# Redesigning an antibody against the FDX-ACB domain

The target was the FDX-ACB domain of human ferredoxin-fold anticodon-binding domain-containing protein 1.

Target sequence: LYPPCYVHDVSFWIDQKKGFDELEFHTVARAVSQDTIISIQFLSRFQHPKTQQVSLCYRLTYQTCDKALTQQQVASMQSQFRKEIQQHLYVIPR

Starting antibody Fv, with heavy (H:) and light (L:) chains each numbered sequentially: VH: QVQLVQSGAEVKKPGASVKVSCKAFGYNFTNGFIHWVRQAPGQGLEWVGWINGFRGRTNYAQKFQGRVTMTRDTSISTAYMELSRLRSDDTAVYYCARRQGFKNGLDIWGQGTMVTVSS VL: DIQMTQSPSSVSASVGDRVTIACRASESILFHLNWYQQRPGKAPQLLIYAASNLQSGVPSRFSGSGSGTDFTLTINSLQPEDFATYYCQQDYSLSYTFGGGTKLEIK

Co-folded model of the target and the binder:
């Protein structure tokens, strides 16, 4: 049987003075998911018209080829990922 | 060998500040976090906060917000915790502990630093 | 903050006994739960991470189970060196919290 594919978006405010390290973002994603994330797609950039704060949104696709992932396993990976980017990068998840 | 070595015991009066150091050996200090956990005599463990070794980002327990400052000096692989406006109920052993990279759990602990706050 | 409640607060047992310690979270923490052992006068040591994984060097008589809000630590054949206080701790949130501890006394 073909394992299901799960899609989760993550959006977050960045610190424009400290910068956003996209390479480290990808590194965190792969480390947390143990390479279960097969796609990381940039979706959008939003700049708040009053505060000038910038947020980014990425789409993460979770899938394996050798065993089925459960929704709870993916939710745990996504939860851990949201926590880890706050700890490793200068971002605040939305 | 991987270890965390803390500064020595401190005796302070109420209202003073204390700064405890935690020096890391045997691993890349910037690849992980230092957490601070305290334990009052005869009591359980209480989390104080963490500092990211690489970026220096911090997060403090709400109870300590405004009284605690965590810093680090990456050139000497050392983390610091400073607690201000000390009260007698801040008397405790203060531990530093490592969370490595993206792993779960605090896998290496310092020996603890006794801070006594008395009149 | 996520509250962690341990039970019992203390337990007395004999060498060879099977002991189970419970930990309950105030909201679901999935499997983001760690267990520590603290012997008298010593720093805590990590036993179990992510609910059920033994830390390197921890004897196989220790095991952890559970997910969501209810977790257990089990010691299958109690040894004299196991008298200590045991703590659970969640790392689901950015702000960690510990349980109140369970003191294990061995006769």
């Amino acid at each position: 049987l073909y394992p299901p594919c799960y899609v989760h978006d993550v959006s977050f405010w960045i610190d424009q003075k400290k910068g956003f390290d996209e390479l480290e973002f990808h590194t965190v994603a792969r480390a947390v998911s143990q390479d279960t994330i097969i796609s990381i797609q940039f979706l959008s950039r939003f700049q708040h018209p009053k505060t000038q704060q910038v947020s980014l949104c990425y789409r993460l696709t979770y899938q394996t080829c050798d065993k089925a992932l459960t929704q709870q396993q993916v939710a745990s990976m996504q939860s851990q990922f949201r926590k880890e980017i706050q700890q490793h990068l200068y971002v605040i998840p939305r | 060998q991987v270890q965390l070595v803390q500064s020595g015991a401190e005796v302070k009066k109420p209202g003073a500040s204390v700064k405890v150091s935690c020096k890391a050996f045997g691993y890349n200090f910037t690849n992980g976090f230092i957490h601070w956990v305290r334990q009052a005599p005869g009591q359980g463990l209480e989390w104080v906060g963490w500092i990211n070794g690489f970026r220096g980002r911090t997060n403090y327990a709400q109870k300590f917000q405004g009284r605690v400052t965590m810093t680090r000096d990456t050139s000497i692989s050392t983390a610091y915790m400073e607690l201000s406006r000390l009260r007698s109920d801040d008397t405790a052993v203060y531990y530093c502990a490592r969370r490595q990279g993206f792993k779960n759990g605090l896998d290496i602990w310092g020996q603890g630093t006794m801070v006594t706050v008395s009149s | 903050d996520i509250q962690m409640t341990q039970s019992p607060s203390s337990v007395s047992a004999s060498v060879g006994d099977r002991v189970t310690i419970a930990c309950r979270a105030s909201e679901s923490i999935l499997f983001h739960l760690n267990w520590y052992q603290q012997r008298p006068g010593k720093a805590p040591q990590l036993l179990i991470y992510a609910a059920s994984n033994l830390q390197s060097g921890v004897p196989s008589r220790f095991s952890g189970s559970g997910s969501g809000t209810d977790f257990t630590l089990t010691i299958n054949s109690l040894q004299p060196e196991d008298f200590a206080t045991y703590y659970c701790q969640q790392d689901y949130s950015l702000s960690y919290t510990f349980g109140g501890g369970t003191k294990l006394e061995i006769k």

All structures and binding effects described here were predicted by a model, and none is an experimental finding.

## Step 1: H:N52D and H:G53P

Both changes fell in CDR-H2. H:N52 hydrogen-bonded to the backbone of Q87 (unprefixed residues are the target's), while H:G53 had no steady contact.

The predicted effect was negative, so the starting design remained the incumbent. The variant could not be placed reliably on the target. An aspartate may have been unwelcome in a loop facing the acidic D21 and E24, or proline may have strained the backbone.

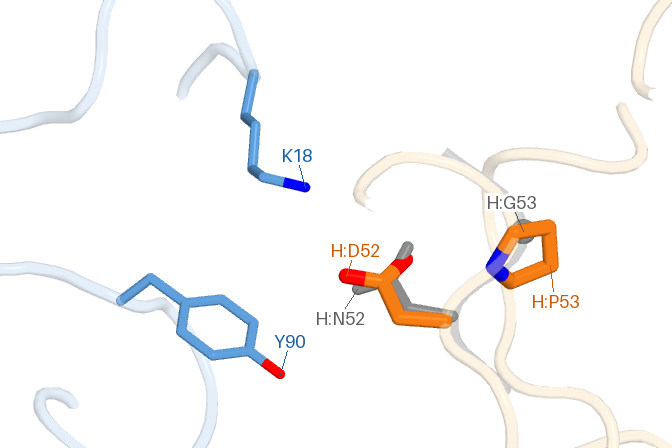
H:N52D and H:G53P near K18 and Y90, with the old binder laid onto the new pose, old side chains in gray, new ones in orange and target residues in blue. Dashes in these pictures mark polar contacts in a single prediction; some don't hold up in repeat predictions, and the text doesn't count them.

## Step 2: H:F102Y and L:H32F

H:F102, in CDR-H3, rested against V28, A31, E84 and H88. L:H32, in CDR-L1, hydrogen-bonded to S76 and leaned on Q80.

This pair had a negative predicted effect and was dropped. One ring gained a hydroxyl and the other lost its polar nitrogens, but the pose was too uncertain to show which mattered.

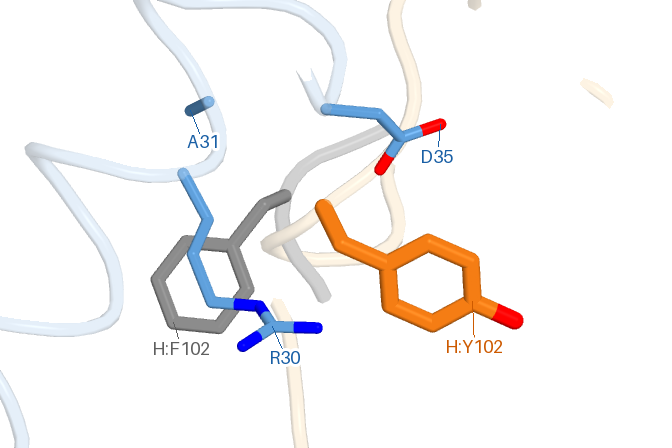
H:F102Y with R30, A31 and D35, the old binder overlaid on the new pose.

## Step 3: L:F31Q and L:L94R

L:F31 in CDR-L1 lay against S76, and L:L94 in CDR-L3 touched K83, Q86 and Q87.

The prediction came out negative, with no dependable pose. Trading two hydrophobic side chains for polar ones may have cost packing, and the arginine could have been repelled by K83.

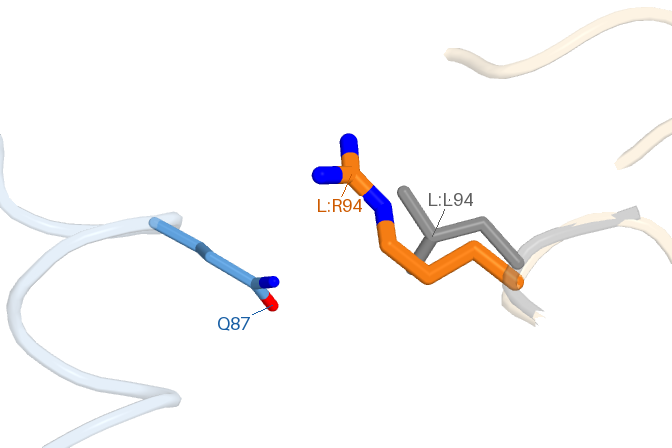
L:L94R with Q87, the old binder superimposed on the new pose.

## Step 4: H:W50S and H:F102H

H:W50 in CDR-H2 packed against Q87, while H:F102 covered V28, A31, E84 and H88.

Replacing them was negative in the prediction, and the new contacts could not be trusted. Serine is far smaller than tryptophan and histidine more polar than phenylalanine, so either could have removed useful nonpolar surface.

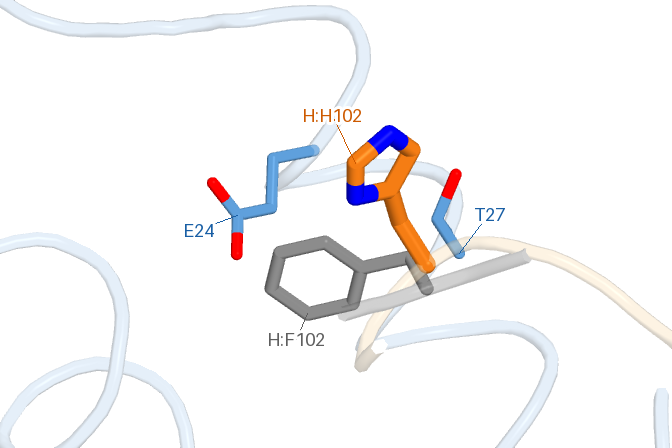
H:F102H with E24 and T27, the old binder laid onto the new pose.

## Step 5: H:R55V and L:F31S

H:R55 in CDR-H2 formed salt bridges with D21 and E24 and a hydrogen bond to the H88 backbone. It also lay against Y90 and bonded to it through its own backbone. L:F31 touched S76.

The computed effect was negative. No convincing pose emerged, but valine cannot pair with acidic groups and serine offers little packing surface, both plausible costs.

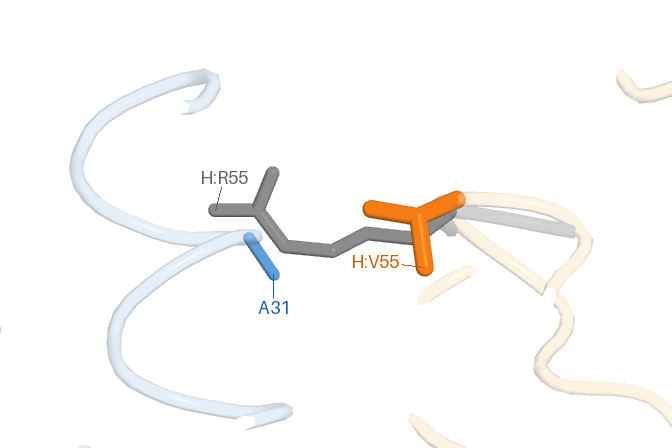
H:R55V with A31, the old binder overlaid on the new pose.

## Step 6: H:N104Y and L:Y92N

H:N104 in CDR-H3 grazed Q80, and L:Y92 in CDR-L3 brushed S79 and K83.

The predicted effect was roughly neutral, and the incumbent stayed. The variant's placement was uncertain. Perhaps neither original side chain was contributing much in this design.

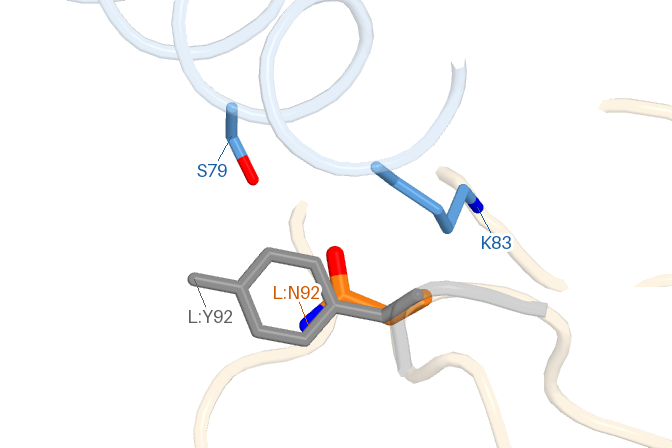
L:Y92N with S79 and K83.

## Step 7: H:G53P and L:H32F

Two earlier changes returned in a new pairing. H:G53 had no lasting contact, whereas L:H32 bonded to S76 and touched Q80.

Together they gave a negative predicted effect, without a reliable structure to explain it. Both variants containing H:G53P had now lost ground, which would fit a loop that needs glycine's flexibility, although the proline was never tested alone.

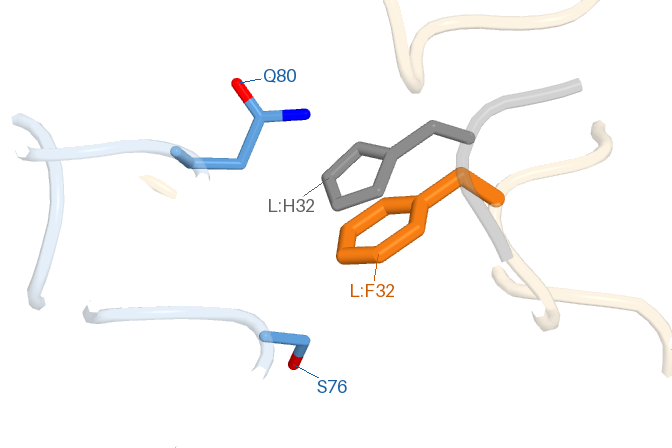
L:H32F with S76 and Q80.

## Step 8: L:L30E and L:H32F

These CDR-L1 positions faced the same target helix. L:L30 rested on S76, and L:H32 hydrogen-bonded to that serine while packing against Q80.

The predicted effect was strongly positive, and this variant became the incumbent. L:E30 hydrogen-bonded to S79, and L:F32 settled against S79, Q80 and K83. Elsewhere, H:N104 gained a hydrogen bond to K83, and H:R57 took over from H:R55 in packing against Y90. H:N52 lost its bond to Q87, and H:R99 came close to the like-charged K83.

L:H32F had appeared in two losing pairs, so it was no guarantee of improvement. The glutamate, or the combination, may have seated the loop better along the helix.

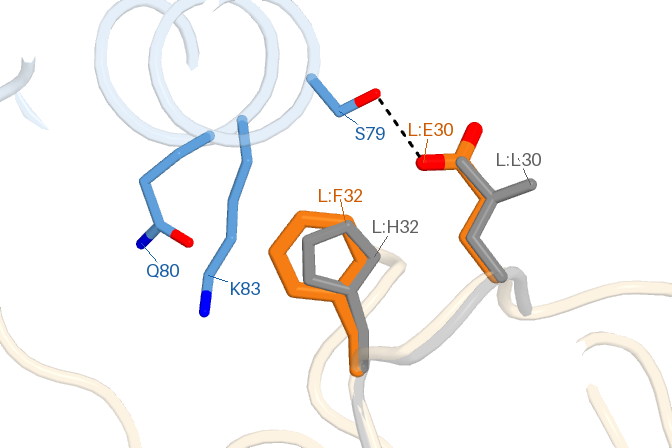
L:H32F and L:L30E with S79, Q80 and K83, the old binder laid onto the new pose.

## Step 9: H:W50Q and L:Y92E

In the new incumbent, H:W50 still lay against Q87, and L:Y92 made glancing contact with K83.

The result was a large negative predicted effect, and the pose became uncertain. Both replacements of H:W50 had accompanied losses, suggesting that its broad ring supported the interface. The new charge at L:92 could also have contributed.

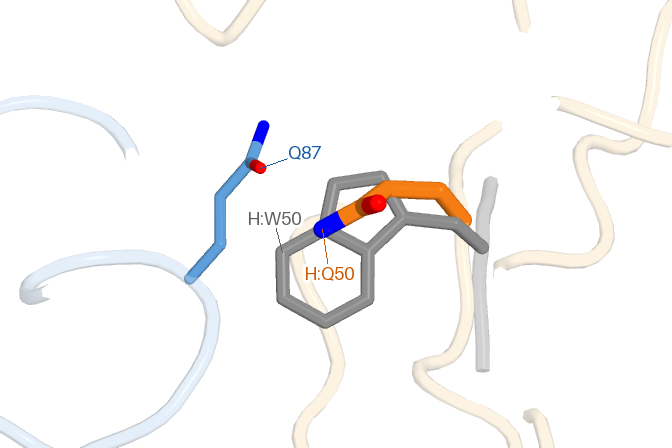
H:W50Q with Q87.

## Step 10: H:G101Q and L:F31H

H:G101 in CDR-H3 skimmed E84 and H88, while L:F31 packed against S76 and S79.

The prediction was essentially unchanged, and neither change was kept. H:Q101 reached H88 and H:R57 picked up L89, but L:H31 only grazed S76. Packing gained by the heavy chain may have offset packing lost by the light chain.

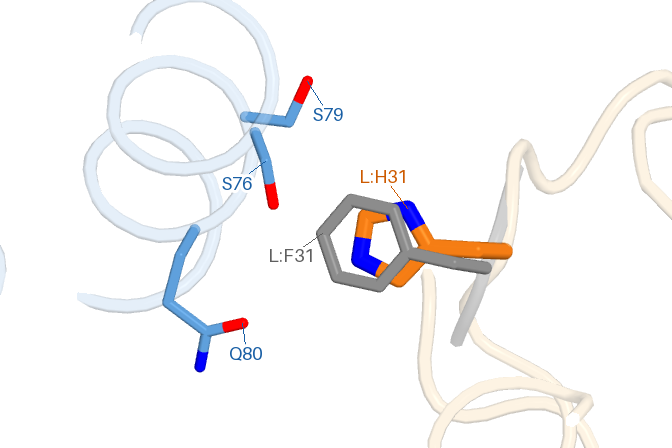
L:F31H with S76, S79 and Q80.

## Step 11: H:R57V and H:N104E

H:R57 in CDR-H2 hydrogen-bonded to the Q86 backbone and rested on Y90. H:N104 hydrogen-bonded to Q80 and K83.

The modelled effect was sharply negative, and no trustworthy pose remained. Valine lacks arginine's reach and side-chain hydrogen-bond donors. A glutamate at H:104 might have paired with K83, but it also risked repulsion from the neighbouring E84. Either change could account for the loss.

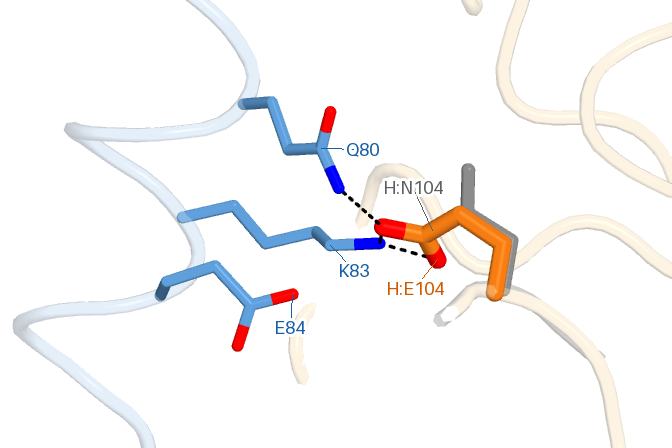
H:N104E with Q80, K83 and E84.

## Step 12: H:N52R and L:N53K

By now H:N52 made only light contact with Q87 and H88. L:N53, in CDR-L2, had no steady partner on the target.

A positive predicted effect made this the new incumbent. H:R52 formed a salt bridge with E24, packed against H88 and hydrogen-bonded to both its backbone and side chain. H:R57 also gained a bond to the Q87 backbone.

L:K53 still made no steady contact, so the arginine's reach and charge offer the likelier explanation, though the changes were not tested separately. A preference for positive charge here would also fit the result with aspartate in step 1.

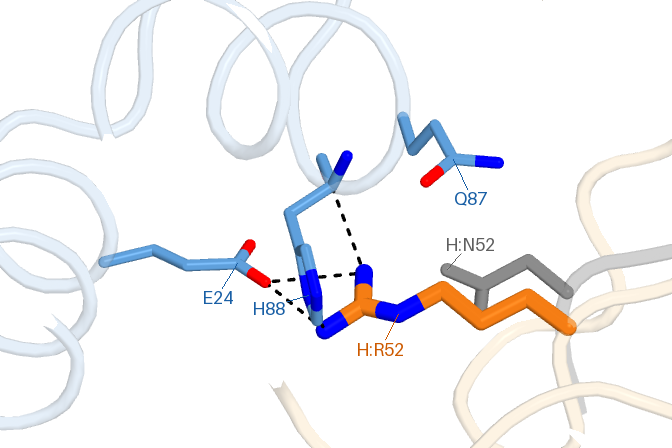
H:N52R with E24, Q87 and H88.

## Step 13: L:F31T and L:L94T

L:F31 sat against S76 and S79, and L:L94 against Q86 and Q87, farther along the helix.

For the two threonines, the predicted effect was negative. L:T31 had no stable contact, and L:T94 kept only Q87. The heavy chain's contacts shifted too: H:R52 lost its hydrogen bonds to H88, and H:F33 left Q87. New contacts, including a salt bridge from H:R57 to D21, apparently did not compensate. Threonine was probably too short to replace the larger hydrophobic groups.

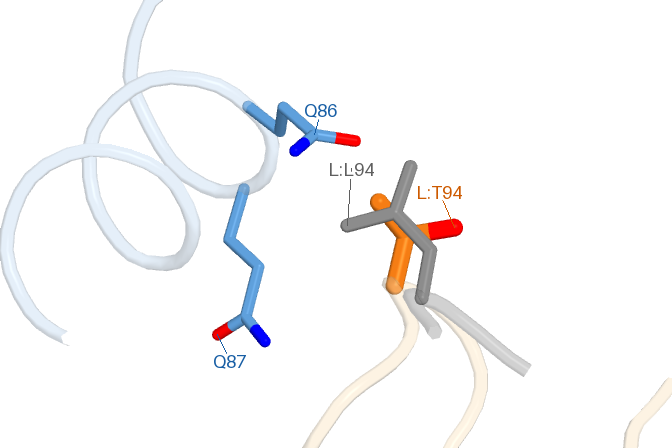
L:L94T with Q86 and Q87.

## Step 14: H:G101N and H:F102Y

H:G101 lightly touched E84 and H88. Its neighbour H:F102 spanned two target helices, meeting V28, A31 and V32 on one and E84 and H88 on the other.

The predicted effect was slightly positive, and both changes were carried forward. H:N101 packed against H88, while H:Y102 kept the ring's contacts and added a hydrogen bond from its own backbone to E84. That bond did not involve the new hydroxyl, and H:F102Y had been part of a losing pair in step 2. The small gain may therefore reflect a better-seated loop more than a preference for tyrosine.

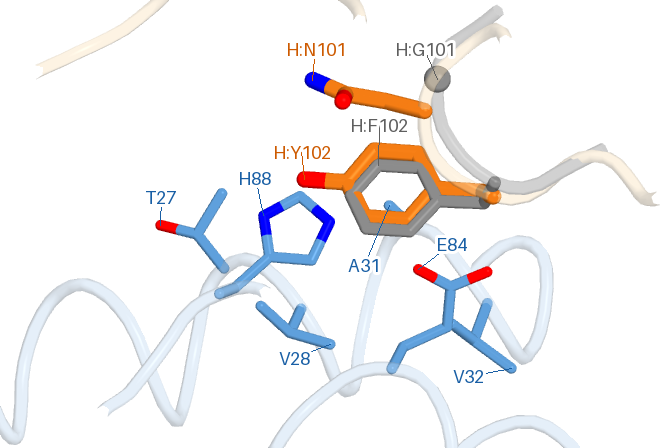
H:F102Y and H:G101N with T27, V28, A31, V32, E84 and H88.

## Step 15: H:G32S and H:Q100P

Neither H:G32 in CDR-H1 nor H:Q100 in CDR-H3 touched the target consistently.

The pair proved about neutral in the prediction and was not adopted. The new residues also stayed clear of the target. Elsewhere, L:Y96 gained a hydrogen bond to Q87 and H:R55 lost its salt bridge to E24, shifts that may have cancelled out.

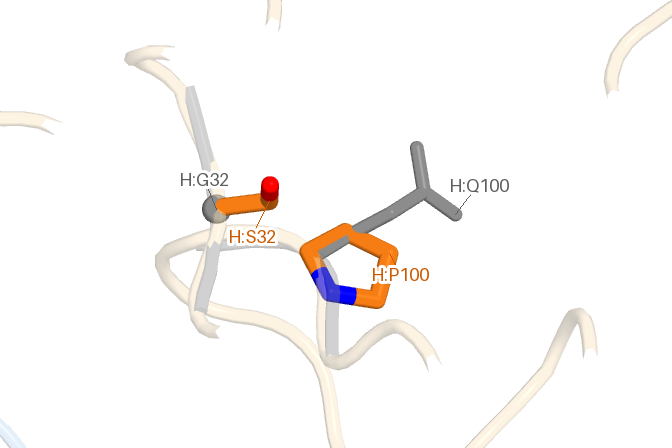
H:G32S and H:Q100P, with no target residue near enough to draw.

## Step 16: H:R57L and H:Y102L

H:R57 now hydrogen-bonded to the backbones of Q86, Q87 and L89 and leaned on Y90. H:Y102 covered V28, A31, V32, E84 and H88, with its backbone bonded to E84.

Introducing the leucines had a strongly negative predicted effect. H:L57 merely brushed Q87 and H88. H:L102 retained the backbone bond but packed against only A31 and E84. L:F31 also lost S76, and L:D91 lost its backbone bond to K83. Hydrophobicity alone seemed insufficient, since leucine supplies neither arginine's donors nor an aromatic ring's breadth.

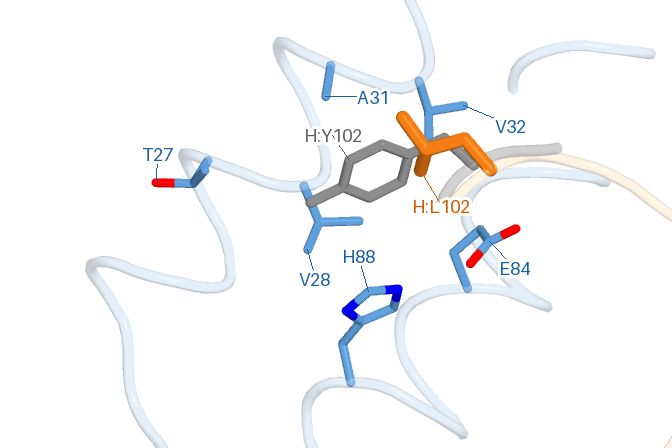
H:Y102L with T27, V28, A31, V32, E84 and H88.

## Step 17: H:R52K and L:S93T

H:R52 paired with E24 and held H88 through packing and hydrogen bonds. L:S93, in CDR-L3, had no regular contact.

There was little predicted effect either way, so the incumbent stood. H:K52 reproduced the arginine's interactions, L:T93 grazed Q87, and H:W50 lost its packing against Q87. Position H:52 appeared to need a long, positively charged side chain, with either lysine or arginine serving.

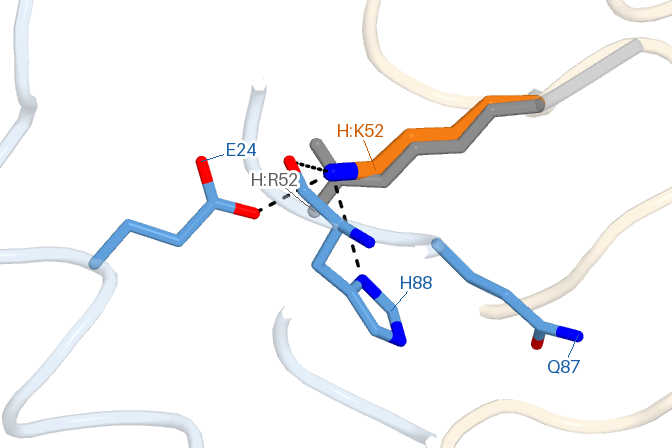
H:R52K with E24, Q87 and H88.

## Step 18: H:R55Y and H:R57M

H:R55 formed salt bridges with D21 and E24. H:R57 bonded to the backbones of Q86, Q87 and L89 and touched Y90.

The computed effect of this exchange was negative. H:Y55 hydrogen-bonded to D21, and H:M57 lay against H88 and Y90. Both still reached the target, but these uncharged contacts were probably a poor trade for the salt bridges and backbone bonds.

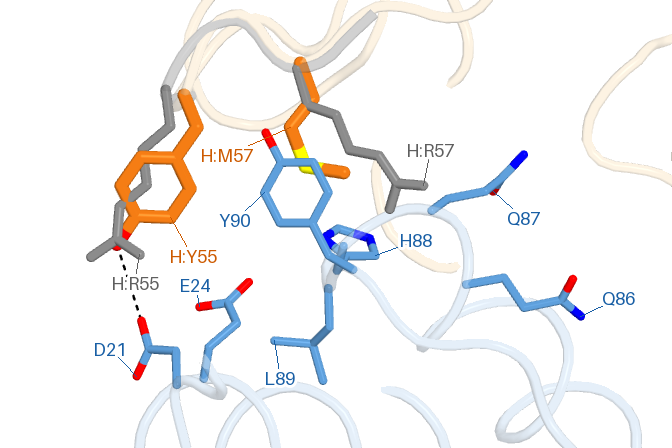
H:R57M and H:R55Y with D21, E24 and the stretch from Q86 to Y90.

## Step 19: H:F33L and L:Y96W

H:F33 in CDR-H1 packed against Q87 and H88, while L:Y96 in CDR-L3 just reached Q87.

The predicted effect was negative, and the incumbent held. H:L33 made only faint contact with Q87 and H88, and the bulkier L:W96 still only skimmed Q87. H:R52 lost its bond to the H88 side chain, H:R55 its salt bridge to E24, and H:R57 its bond to the Q87 backbone. The phenylalanine may have helped position the target for these arginines, or the tryptophan may have disturbed the fit.

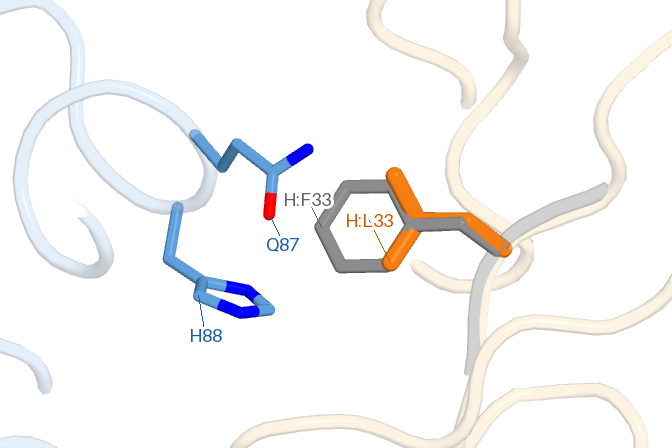
H:F33L with Q87 and H88.

## The final design

The best design was the incumbent from step 14, carrying H:N52R, H:G101N, H:F102Y, L:L30E, L:H32F and L:N53K. Their combined predicted effect relative to the start was strongly positive, and the interface was modelled with confidence.

Final sequence: VH: QVQLVQSGAEVKKPGASVKVSCKAFGYNFTNGFIHWVRQAPGQGLEWVGWIRGFRGRTNYAQKFQGRVTMTRDTSISTAYMELSRLRSDDTAVYYCARRQNYKNGLDIWGQGTMVTVSS VL: DIQMTQSPSSVSASVGDRVTIACRASESIEFFLNWYQQRPGKAPQLLIYAASKLQSGVPSRFSGSGSGTDFTLTINSLQPEDFATYYCQQDYSLSYTFGGGTKLEIK

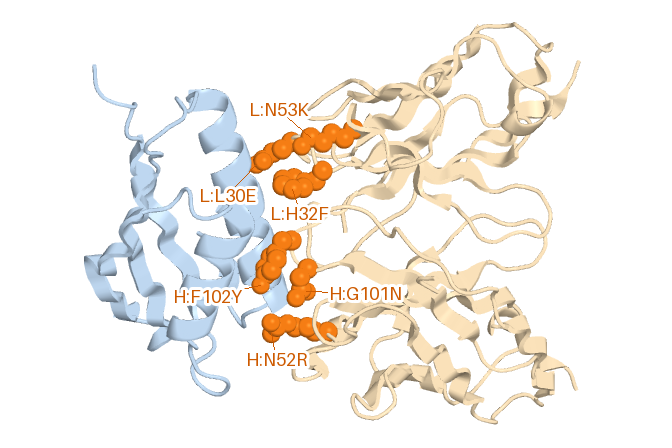
The whole final complex, with the target in pale blue, the binder in pale orange and side chains that differ from the start as orange spheres.

## What this target wants from a binder

Because changes came in pairs, the preferences at single positions remain inferences.

The predictions favored long, positively charged side chains in CDR-H2, facing D21, E24 and the backbone from Q86 to L89. That meant arginine or lysine at H:52 and arginine at H:55 and H:57. H:R99, which was never varied, added a salt bridge to E84 and a hydrogen bond to Q87.

They also favored aromatic rings against the helices: tyrosine or phenylalanine at H:102 across V28, A31, V32, E84 and H88, with H:F33 and H:W50 around Q87. H:N101 added packing against H88.

Along the stretch from S76 to Q87, the preferred surface mixed packing with polar contacts. L:E30 with L:F32 gave the largest predicted gain, and L:F31 and L:L94 supplied further packing, although histidine seemed tolerable at L:31. H:N104 and L:D91 provided polar partners for K83.

The predictions argued against stripping charge from the CDR-H2 arginines, shrinking the aromatic residues, or putting small polar groups at L:31 and L:94. Proline at H:53 and acidic residues at H:52, H:104 and L:92 appeared only in losing pairs, so they too are best treated with caution.